Designing a nanobody against a Bacteroidota four-helix bundle

The target is a four-helix bundle protein from Bacteroidota, or possibly one domain of it. The site spans the region around its Asp10, a patch near Lys63, and the helix carrying Arg111 and Tyr118.

Target sequence: MSGKIERFEDLTCWQSARDLVKLVFIHSRQGELSHDWDMRSQLKRAALSSQNNIAEGFCRYYKNEFIRFLDIAQSSVGEIQSMCYNLEDLDYLPVEAIEEIRSKATETRSRTLGLIRYLSTGRKTSENNPNA

Starting nanobody: QVQLVESGGGLVQAGGSLRLSCAASGRTVIIEAIGWFRQAPGKERDIVAAILGTGSATYYADSVKGRFTISRDNAKNTVYLQMNSLKPEDTAVYYCNALWRRVGSIPPELSWGQGTQVTVSS

All structures and affinity changes here are computed, with no binding measurements behind them. Numbering runs sequentially along each chain, without an antibody scheme. Substitutions are always in the nanobody. Each variant is compared with the reference, the best design so far, and its substitutions are kept only if it improves on that design.

What does Ala57Ser do in CDR2? It is expected to leave affinity about the same. Alanine lies against target Asp10 and Phe58. Serine adds hydrogen bonds to Asp10 and the target's Arg7 backbone but gives up Phe58, so the polar gain may simply offset the lost packing.

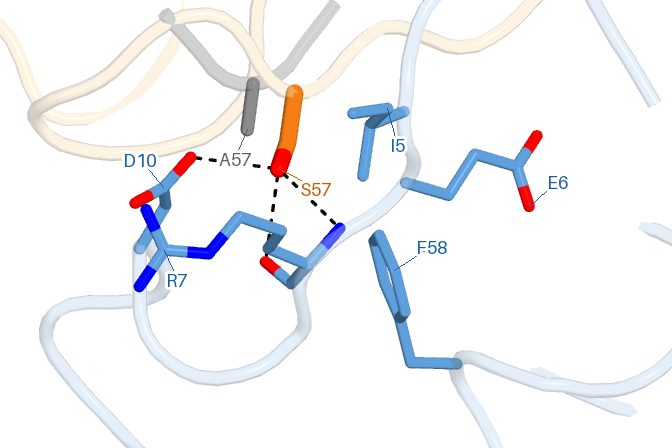
Ala57Ser near target Arg7, Asp10 and Phe58, with the old side chain gray, the new one orange and target residues blue. The close-ups each come from a single predicted structure, whose polar contacts are dashed; the description keeps to bonds found in a majority of the models.

How do Gly53Phe, Ala57Gln and Asn97Met fare together? They are expected to reduce affinity sharply, and no reliable binding pose emerges. Gly53 and Ala57 sit by target Asp10, while CDR3's Asn97 rests on target Tyr118. Larger side chains may crowd these spots, though none is isolated here.

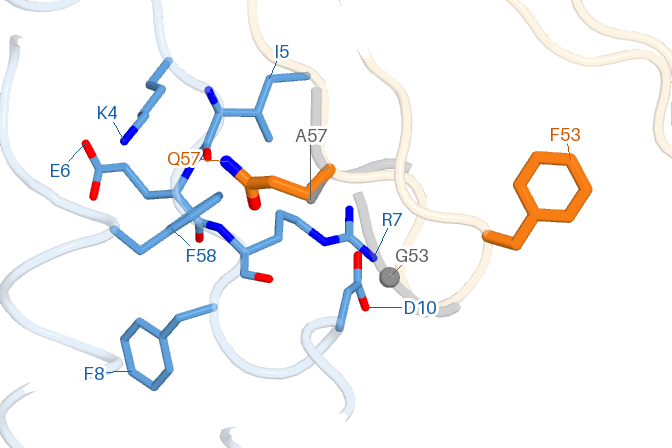
Ala57Gln and Gly53Phe laid onto the reference pose near target Arg7, Asp10 and Phe58.

And Pro108Leu in CDR3? This is expected to enhance affinity, and it becomes the reference. Proline packs against target Ser110, whereas leucine only grazes Ser110, Arg111, Gly114 and Arg117. Elsewhere, the nanobody's Leu52 gains target Leu115 and Tyr118, while Ala57 loses its packing on target Asp10. The benefit may be indirect, with proline's removal letting the nanobody settle differently.

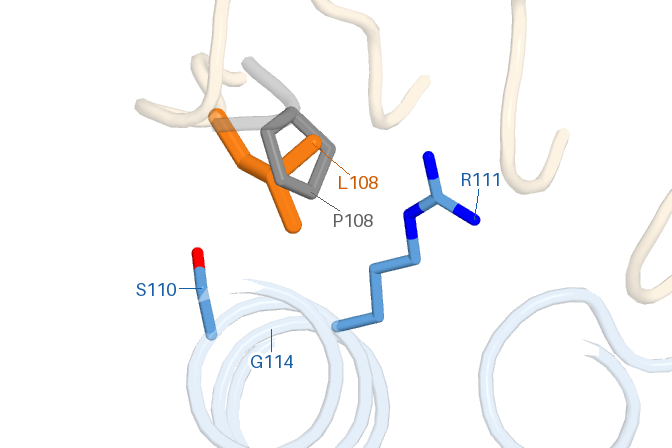
Pro108Leu beside target Ser110, Arg111 and Gly114.

What comes of Ser56Tyr, Thr58Ala and Tyr59Phe in CDR2? Enhanced affinity is expected, and all three pass into the reference. Position 56 keeps its backbone hydrogen bond to target Asp10, position 58 remains marginal, and Ala57 regains its Asp10 packing. Phe59 keeps target Lys63 and adds Leu119. A ring without a hydroxyl plausibly suits that nonpolar neighbor, but the credit belongs to the set.

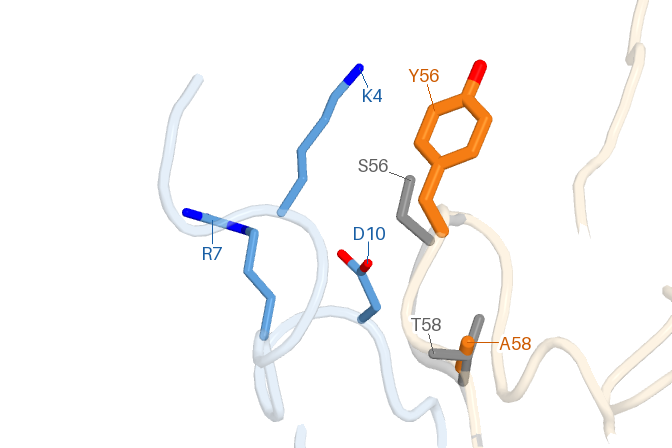
Ser56Tyr and Thr58Ala near target Lys4, Arg7 and Asp10.

What about Gly35Leu, Asn97Asp and Arg101Pro? The model expects a steep fall in affinity and cannot place the nanobody with confidence. Gly35 in CDR1 and Asn97 both bond to target Tyr118 through their backbones, so bulk or charge there could be disruptive. Proline removes a positive charge near target Arg111 but may also distort CDR3.

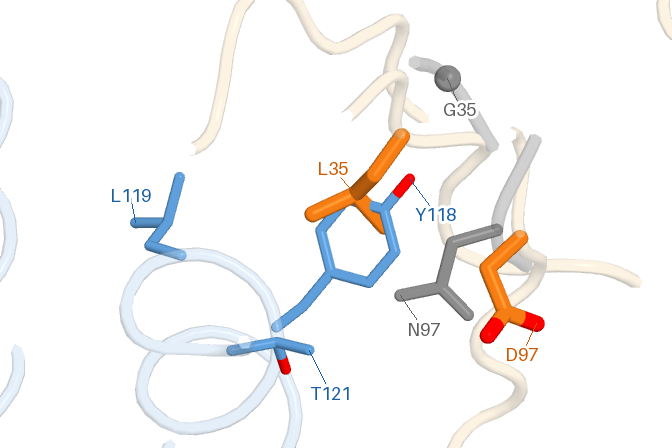
Asn97Asp and Gly35Leu laid onto the reference pose by target Tyr118, Leu119 and Thr121.

How does the combination Gly55Lys, Phe59Asp, Asn97Leu and Arg101Trp perform? It is expected to reduce affinity greatly. Leu97 adds packing on target Thr121, Trp101 rests on target Arg111, and position 55 stays peripheral. However, Asp59 loses the ring's packing on target Lys63 and Leu119, and framework Asp46 loses its salt bridge to Lys63. Those losses probably outweigh the gains.

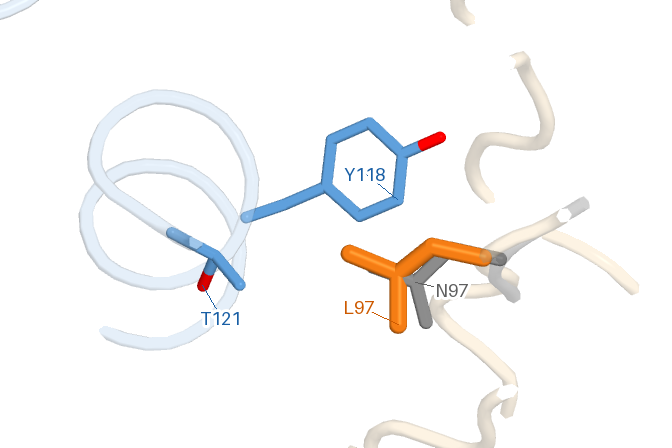
Asn97Leu beside target Tyr118 and Thr121.

What follows from Leu52Met, Gly53Lys and Asn97Met? Predicted affinity drops heavily, with no dependable pose. Leu52 fits against target Leu11, Phe66 and Leu115, and Gly53 skims target Asp10, Leu11 and Thr12. Lysine may lack room there, although either methionine could contribute.

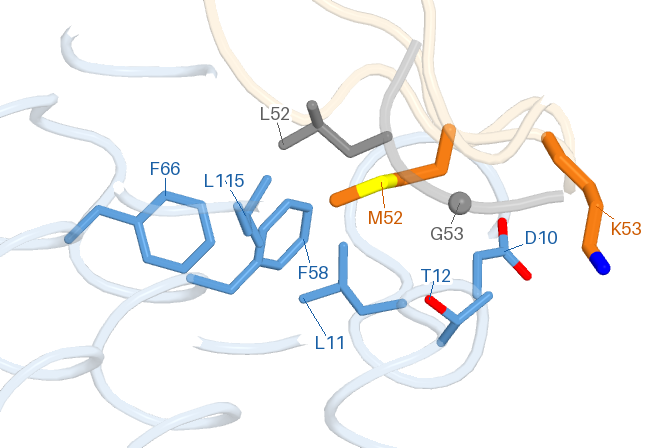
Leu52Met and Gly53Lys laid onto the reference pose near target Asp10, Leu11, Phe66 and Leu115.

What does Asn97Ser do alone? Essentially no change in affinity is expected. Serine keeps both the backbone hydrogen bond and the packing with target Tyr118, suggesting that the asparagine amide is dispensable. Framework Glu44 loses contact with target Arg123 at little apparent cost.

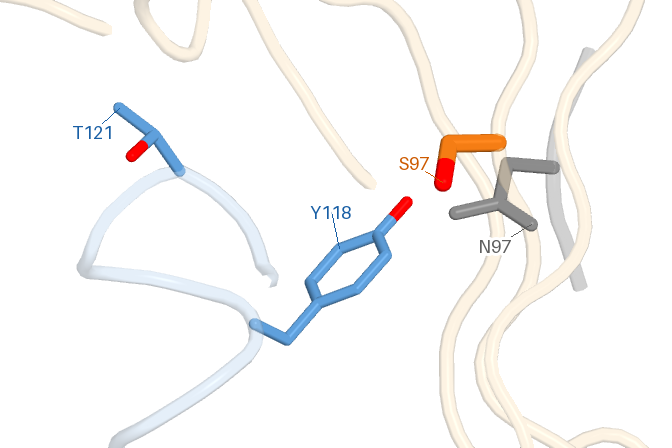
Asn97Ser beside target Tyr118 and Thr121.

How about Leu52His, Phe59Leu, Leu99Val and Leu108Phe? Together they are expected to reduce affinity severely, leaving the pose uncertain. Histidine brings polarity to the target's oily Leu11, Phe66 and Leu115 patch. The smaller residues at 59 and 99 may also loosen packing on target Leu119 and Tyr118, and Leu108's backbone bond to target Arg117 could be disturbed. These effects cannot be separated.

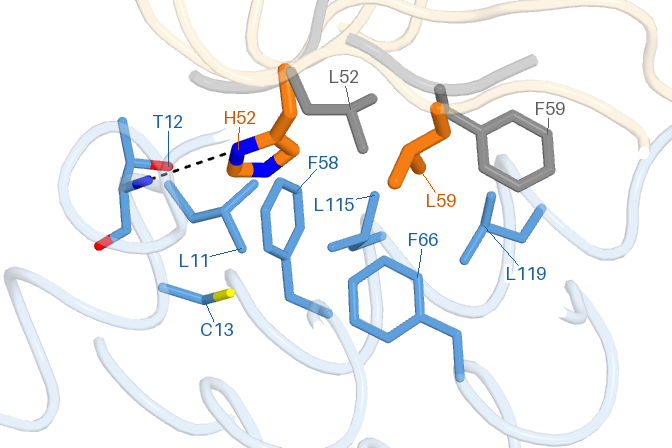
Leu52His and Phe59Leu near target Leu11, Phe66, Leu115 and Leu119.

What happens with Gly53Leu by itself? A large reduction in affinity is expected, and no convincing pose is found. Glycine makes only light contact with target Asp10, Leu11 and Thr12, yet replacing it is enough to upset the model. Together with the phenylalanine and lysine variants, this suggests a space too tight for bulk, or a turn that needs glycine's flexibility.

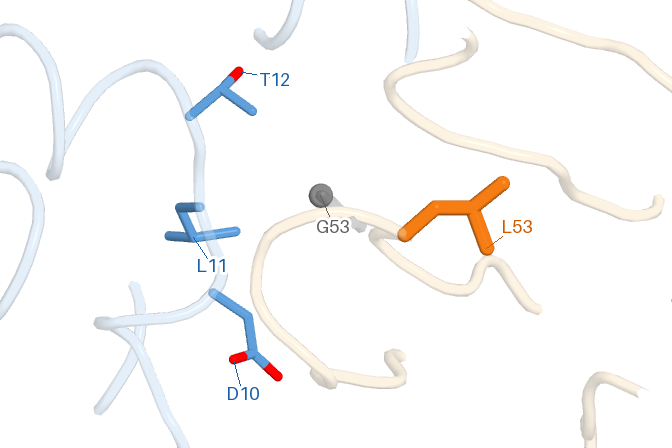
Gly53Leu laid onto the reference pose by target Asp10, Leu11 and Thr12.

And Leu99Trp in CDR3? It is expected to reduce affinity substantially. Tryptophan touches the same target residues as leucine, Gly114 and Tyr118, but Asn97 trades its backbone bond to Tyr118 for a side-chain one. The nanobody's Ile106 also loses its packing on target Thr106 and its backbone bond to target Ser110. The large ring probably pushes CDR3 out of position.

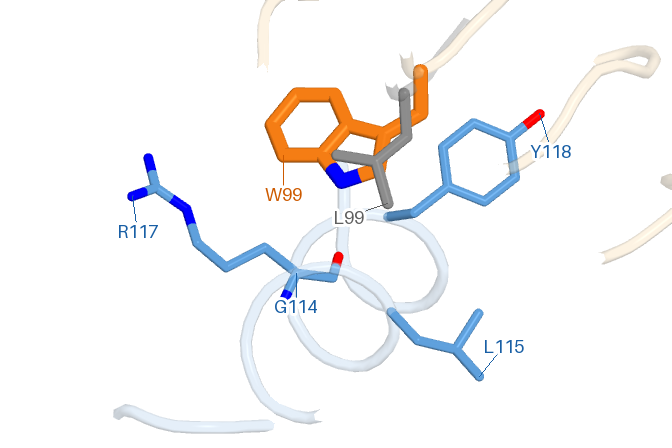
Leu99Trp against target Gly114, Leu115, Arg117 and Tyr118.

Where do Ile34Leu, Ala58Lys, Phe59Tyr and Arg101Leu lead? Expected affinity is much lower. Position 34 still only brushes target Tyr118, Lys58 reaches target Lys4, and Leu101 removes the like-charge pairing with target Arg111. Meanwhile, Tyr59 loses target Leu119 and Leu52 loses target Phe66. Weaker nonpolar packing and the newly adjacent lysines are both plausible costs.

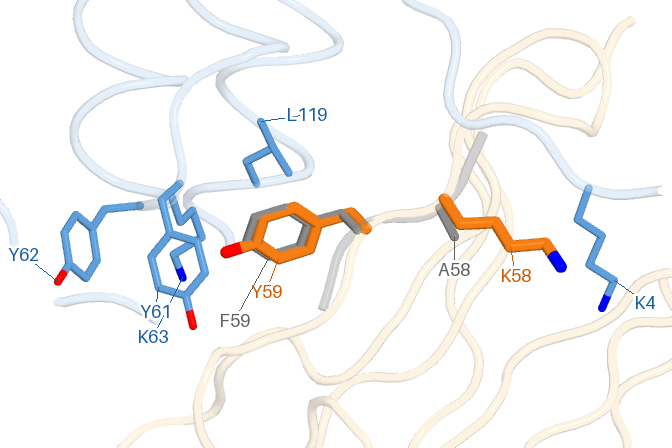
Phe59Tyr and Ala58Lys near target Lys4, Lys63 and Leu119.

What is the effect of Ala33Val, Thr54Ile and Ile106Leu? They are expected to reduce affinity. Val33 still packs on target Tyr118, and Leu106 preserves isoleucine's contacts. Ile54, though, loses the backbone-to-backbone hydrogen bond with target Asp10, while Leu52 exchanges target Leu115 for Phe58. A loosened CDR2 is a reasonable, unproven explanation.

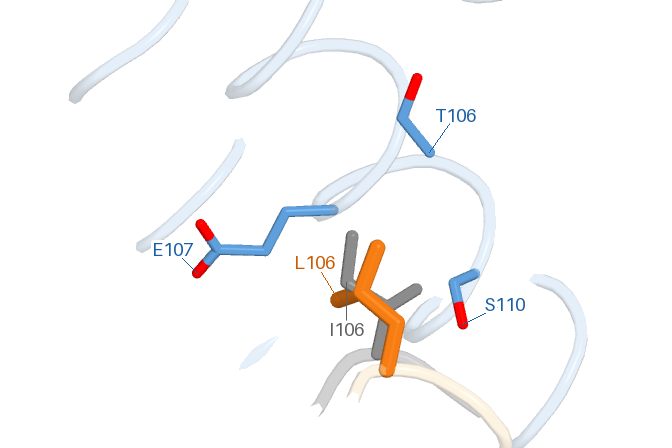
Ile106Leu beside target Thr106, Glu107 and Ser110.

How do Glu32Asp, Ala57Ser, Asn97Ser and Leu110Gln work out? This variant is expected to enhance affinity and takes over as the reference. In CDR1, Asp32 keeps the hydrogen bond to target Thr12 but gives up the salt bridge to target Arg111. Ser57 adds bonds to target Arg7 and Asp10, and Ser97 retains its backbone bond to target Tyr118. In CDR3, Gln110 keeps the Tyr118 packing and adds a hydrogen bond to target Thr121. Ala58 also gains a backbone bond to target Glu6. Each serine is neutral alone, so the gain probably involves Asp32, Gln110 or the combination.

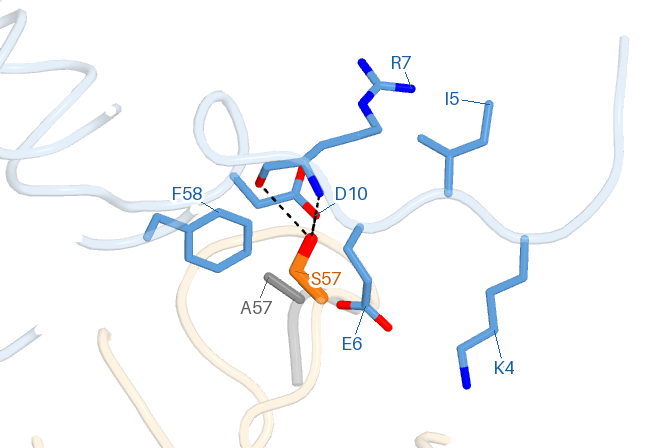
Ala57Ser near target Glu6, Arg7, Asp10 and Phe58.

What do Gly35Val, Thr54Asn, Tyr56Phe and Ser57Gly bring? They are expected to reduce affinity drastically, and the pose becomes unreliable. Positions 54, 56 and 57 all hydrogen-bond to target Asp10, and glycine removes Ser57's bonding hydroxyl. Valine may also crowd target Tyr118, as suspected for leucine at 35.

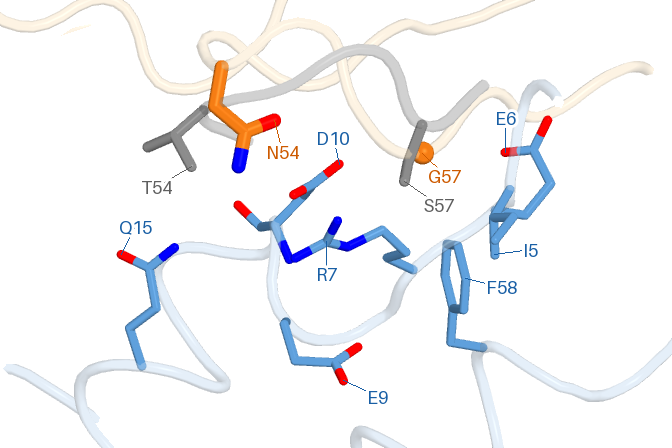
Ser57Gly and Thr54Asn laid onto the reference pose near target Arg7, Asp10 and Gln15.

What about Ala33Leu, Gly35Leu and Leu52Thr? The prediction is a major loss of affinity, without a trustworthy pose. Two small residues facing target Tyr118 grow, while the leucine against target Leu11 and Phe66 becomes shorter and more polar. Crowding at one patch and underfilling at the other could both matter.

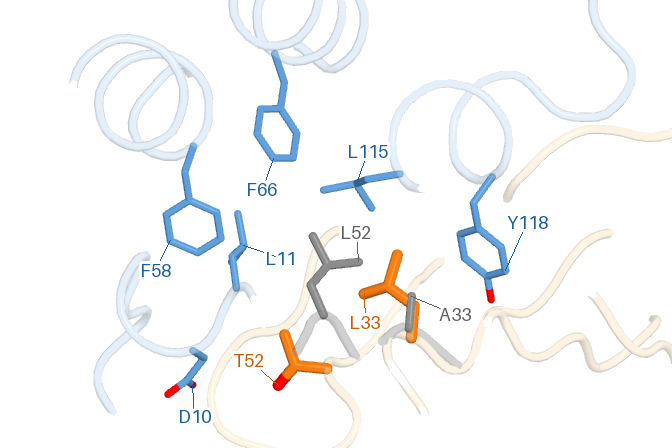
Leu52Thr and Ala33Leu laid onto the reference pose near target Leu11, Phe66 and Tyr118.

How do Ile34Leu, Thr54Asn and Pro107Val compare with the reference? Affinity is expected to hold roughly steady. Positions 34 and 107 have little target contact before or after. Asn54 loses threonine's side-chain bonds to target Asp10 and Gln15 but keeps the backbone pairing with Asp10, and Ala58 loses its bond to target Glu6. The backbone pairing may therefore matter more than the hydroxyl at 54.

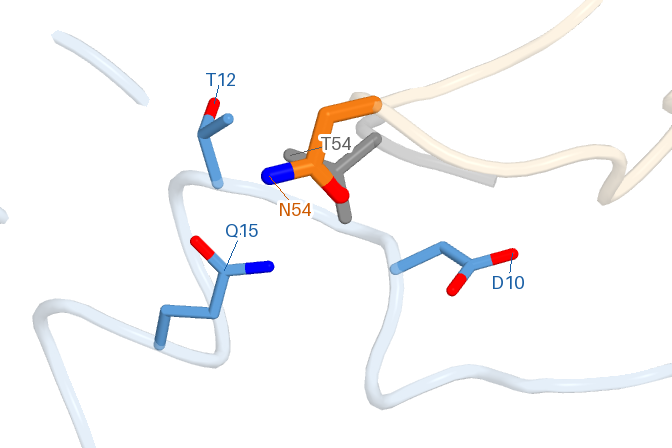
Thr54Asn beside target Asp10, Thr12 and Gln15.

What results from Asp32Glu, Thr54Ser, Ser97Asn and Arg101Leu? They are expected to reduce affinity considerably. Glu32 restores the salt bridge to target Arg111, Asn97 regains packing on target Tyr118, and Leu101 removes a nearby positive charge. Ser54 keeps only the backbone pairing with target Asp10, and Ile106 slips off target Thr106 and Glu107. The contacts do not fully explain so large a drop, though Arg101 may help shape CDR3.

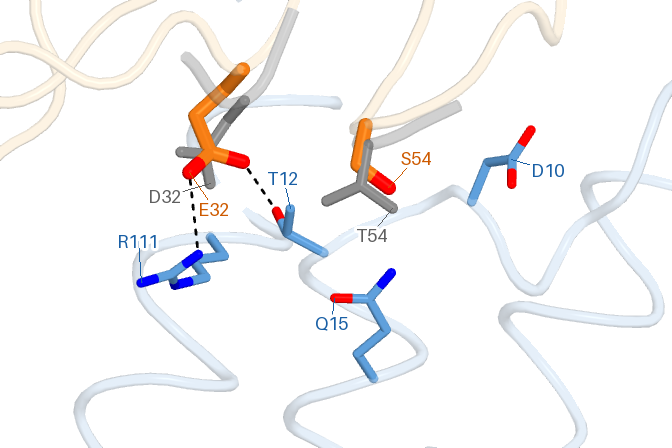
Asp32Glu and Thr54Ser near target Asp10, Thr12, Gln15 and Arg111.

The best design overall carries Glu32Asp, Ser56Tyr, Ala57Ser, Thr58Ala, Tyr59Phe, Asn97Ser, Pro108Leu and Leu110Gln. Its interface is modelled with confidence, and its predicted affinity is far above that of the starting nanobody.

Final nanobody: QVQLVESGGGLVQAGGSLRLSCAASGRTVIIDAIGWFRQAPGKERDIVAAILGTGYSAFYADSVKGRFTISRDNAKNTVYLQMNSLKPEDTAVYYCSALWRRVGSIPLEQSWGQGTQVTVSS

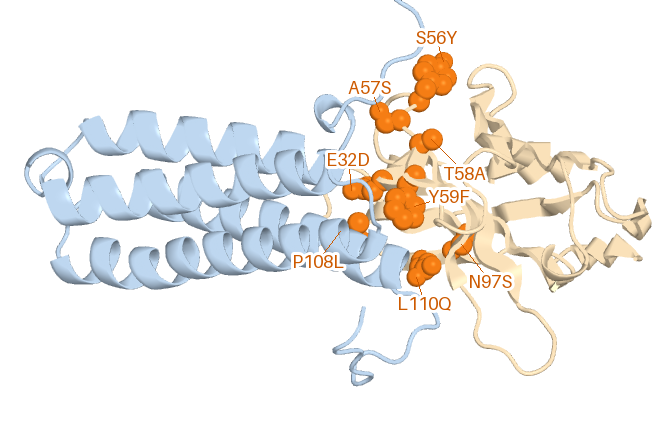
The final complex, with the target pale blue, the nanobody pale orange and side chains that differ from the start as orange spheres.

So what does this target want from a binder? The predictions favor a close fit around target Tyr118: small residues at nanobody positions 33 and 35, serine or asparagine at 97, leucine at 99, and framework Phe37 and Ile47 alongside. Gln110 adds a polar link to target Thr121, and Leu108 is preferred to proline.

Around target Asp10, they favor Gly53 and the backbone hydrogen bonds from positions 54, 56 and 57, with threonine or asparagine at 54 and a small residue at 57. Nonpolar Leu52 and Phe59 cover target Leu11, Phe66 and Leu119, while the nanobody's Asp46 pairs with target Lys63 and its Asp32 bonds to target Thr12.

The clearest things to avoid are bulk at 53 and tryptophan at 99, each predicted to be very costly alone. Replacing Gly35, Leu52 or Arg101 also fares badly every time, though only in combination with other substitutions. Tidier charge pairing at target Arg111 is no guarantee of better predicted affinity.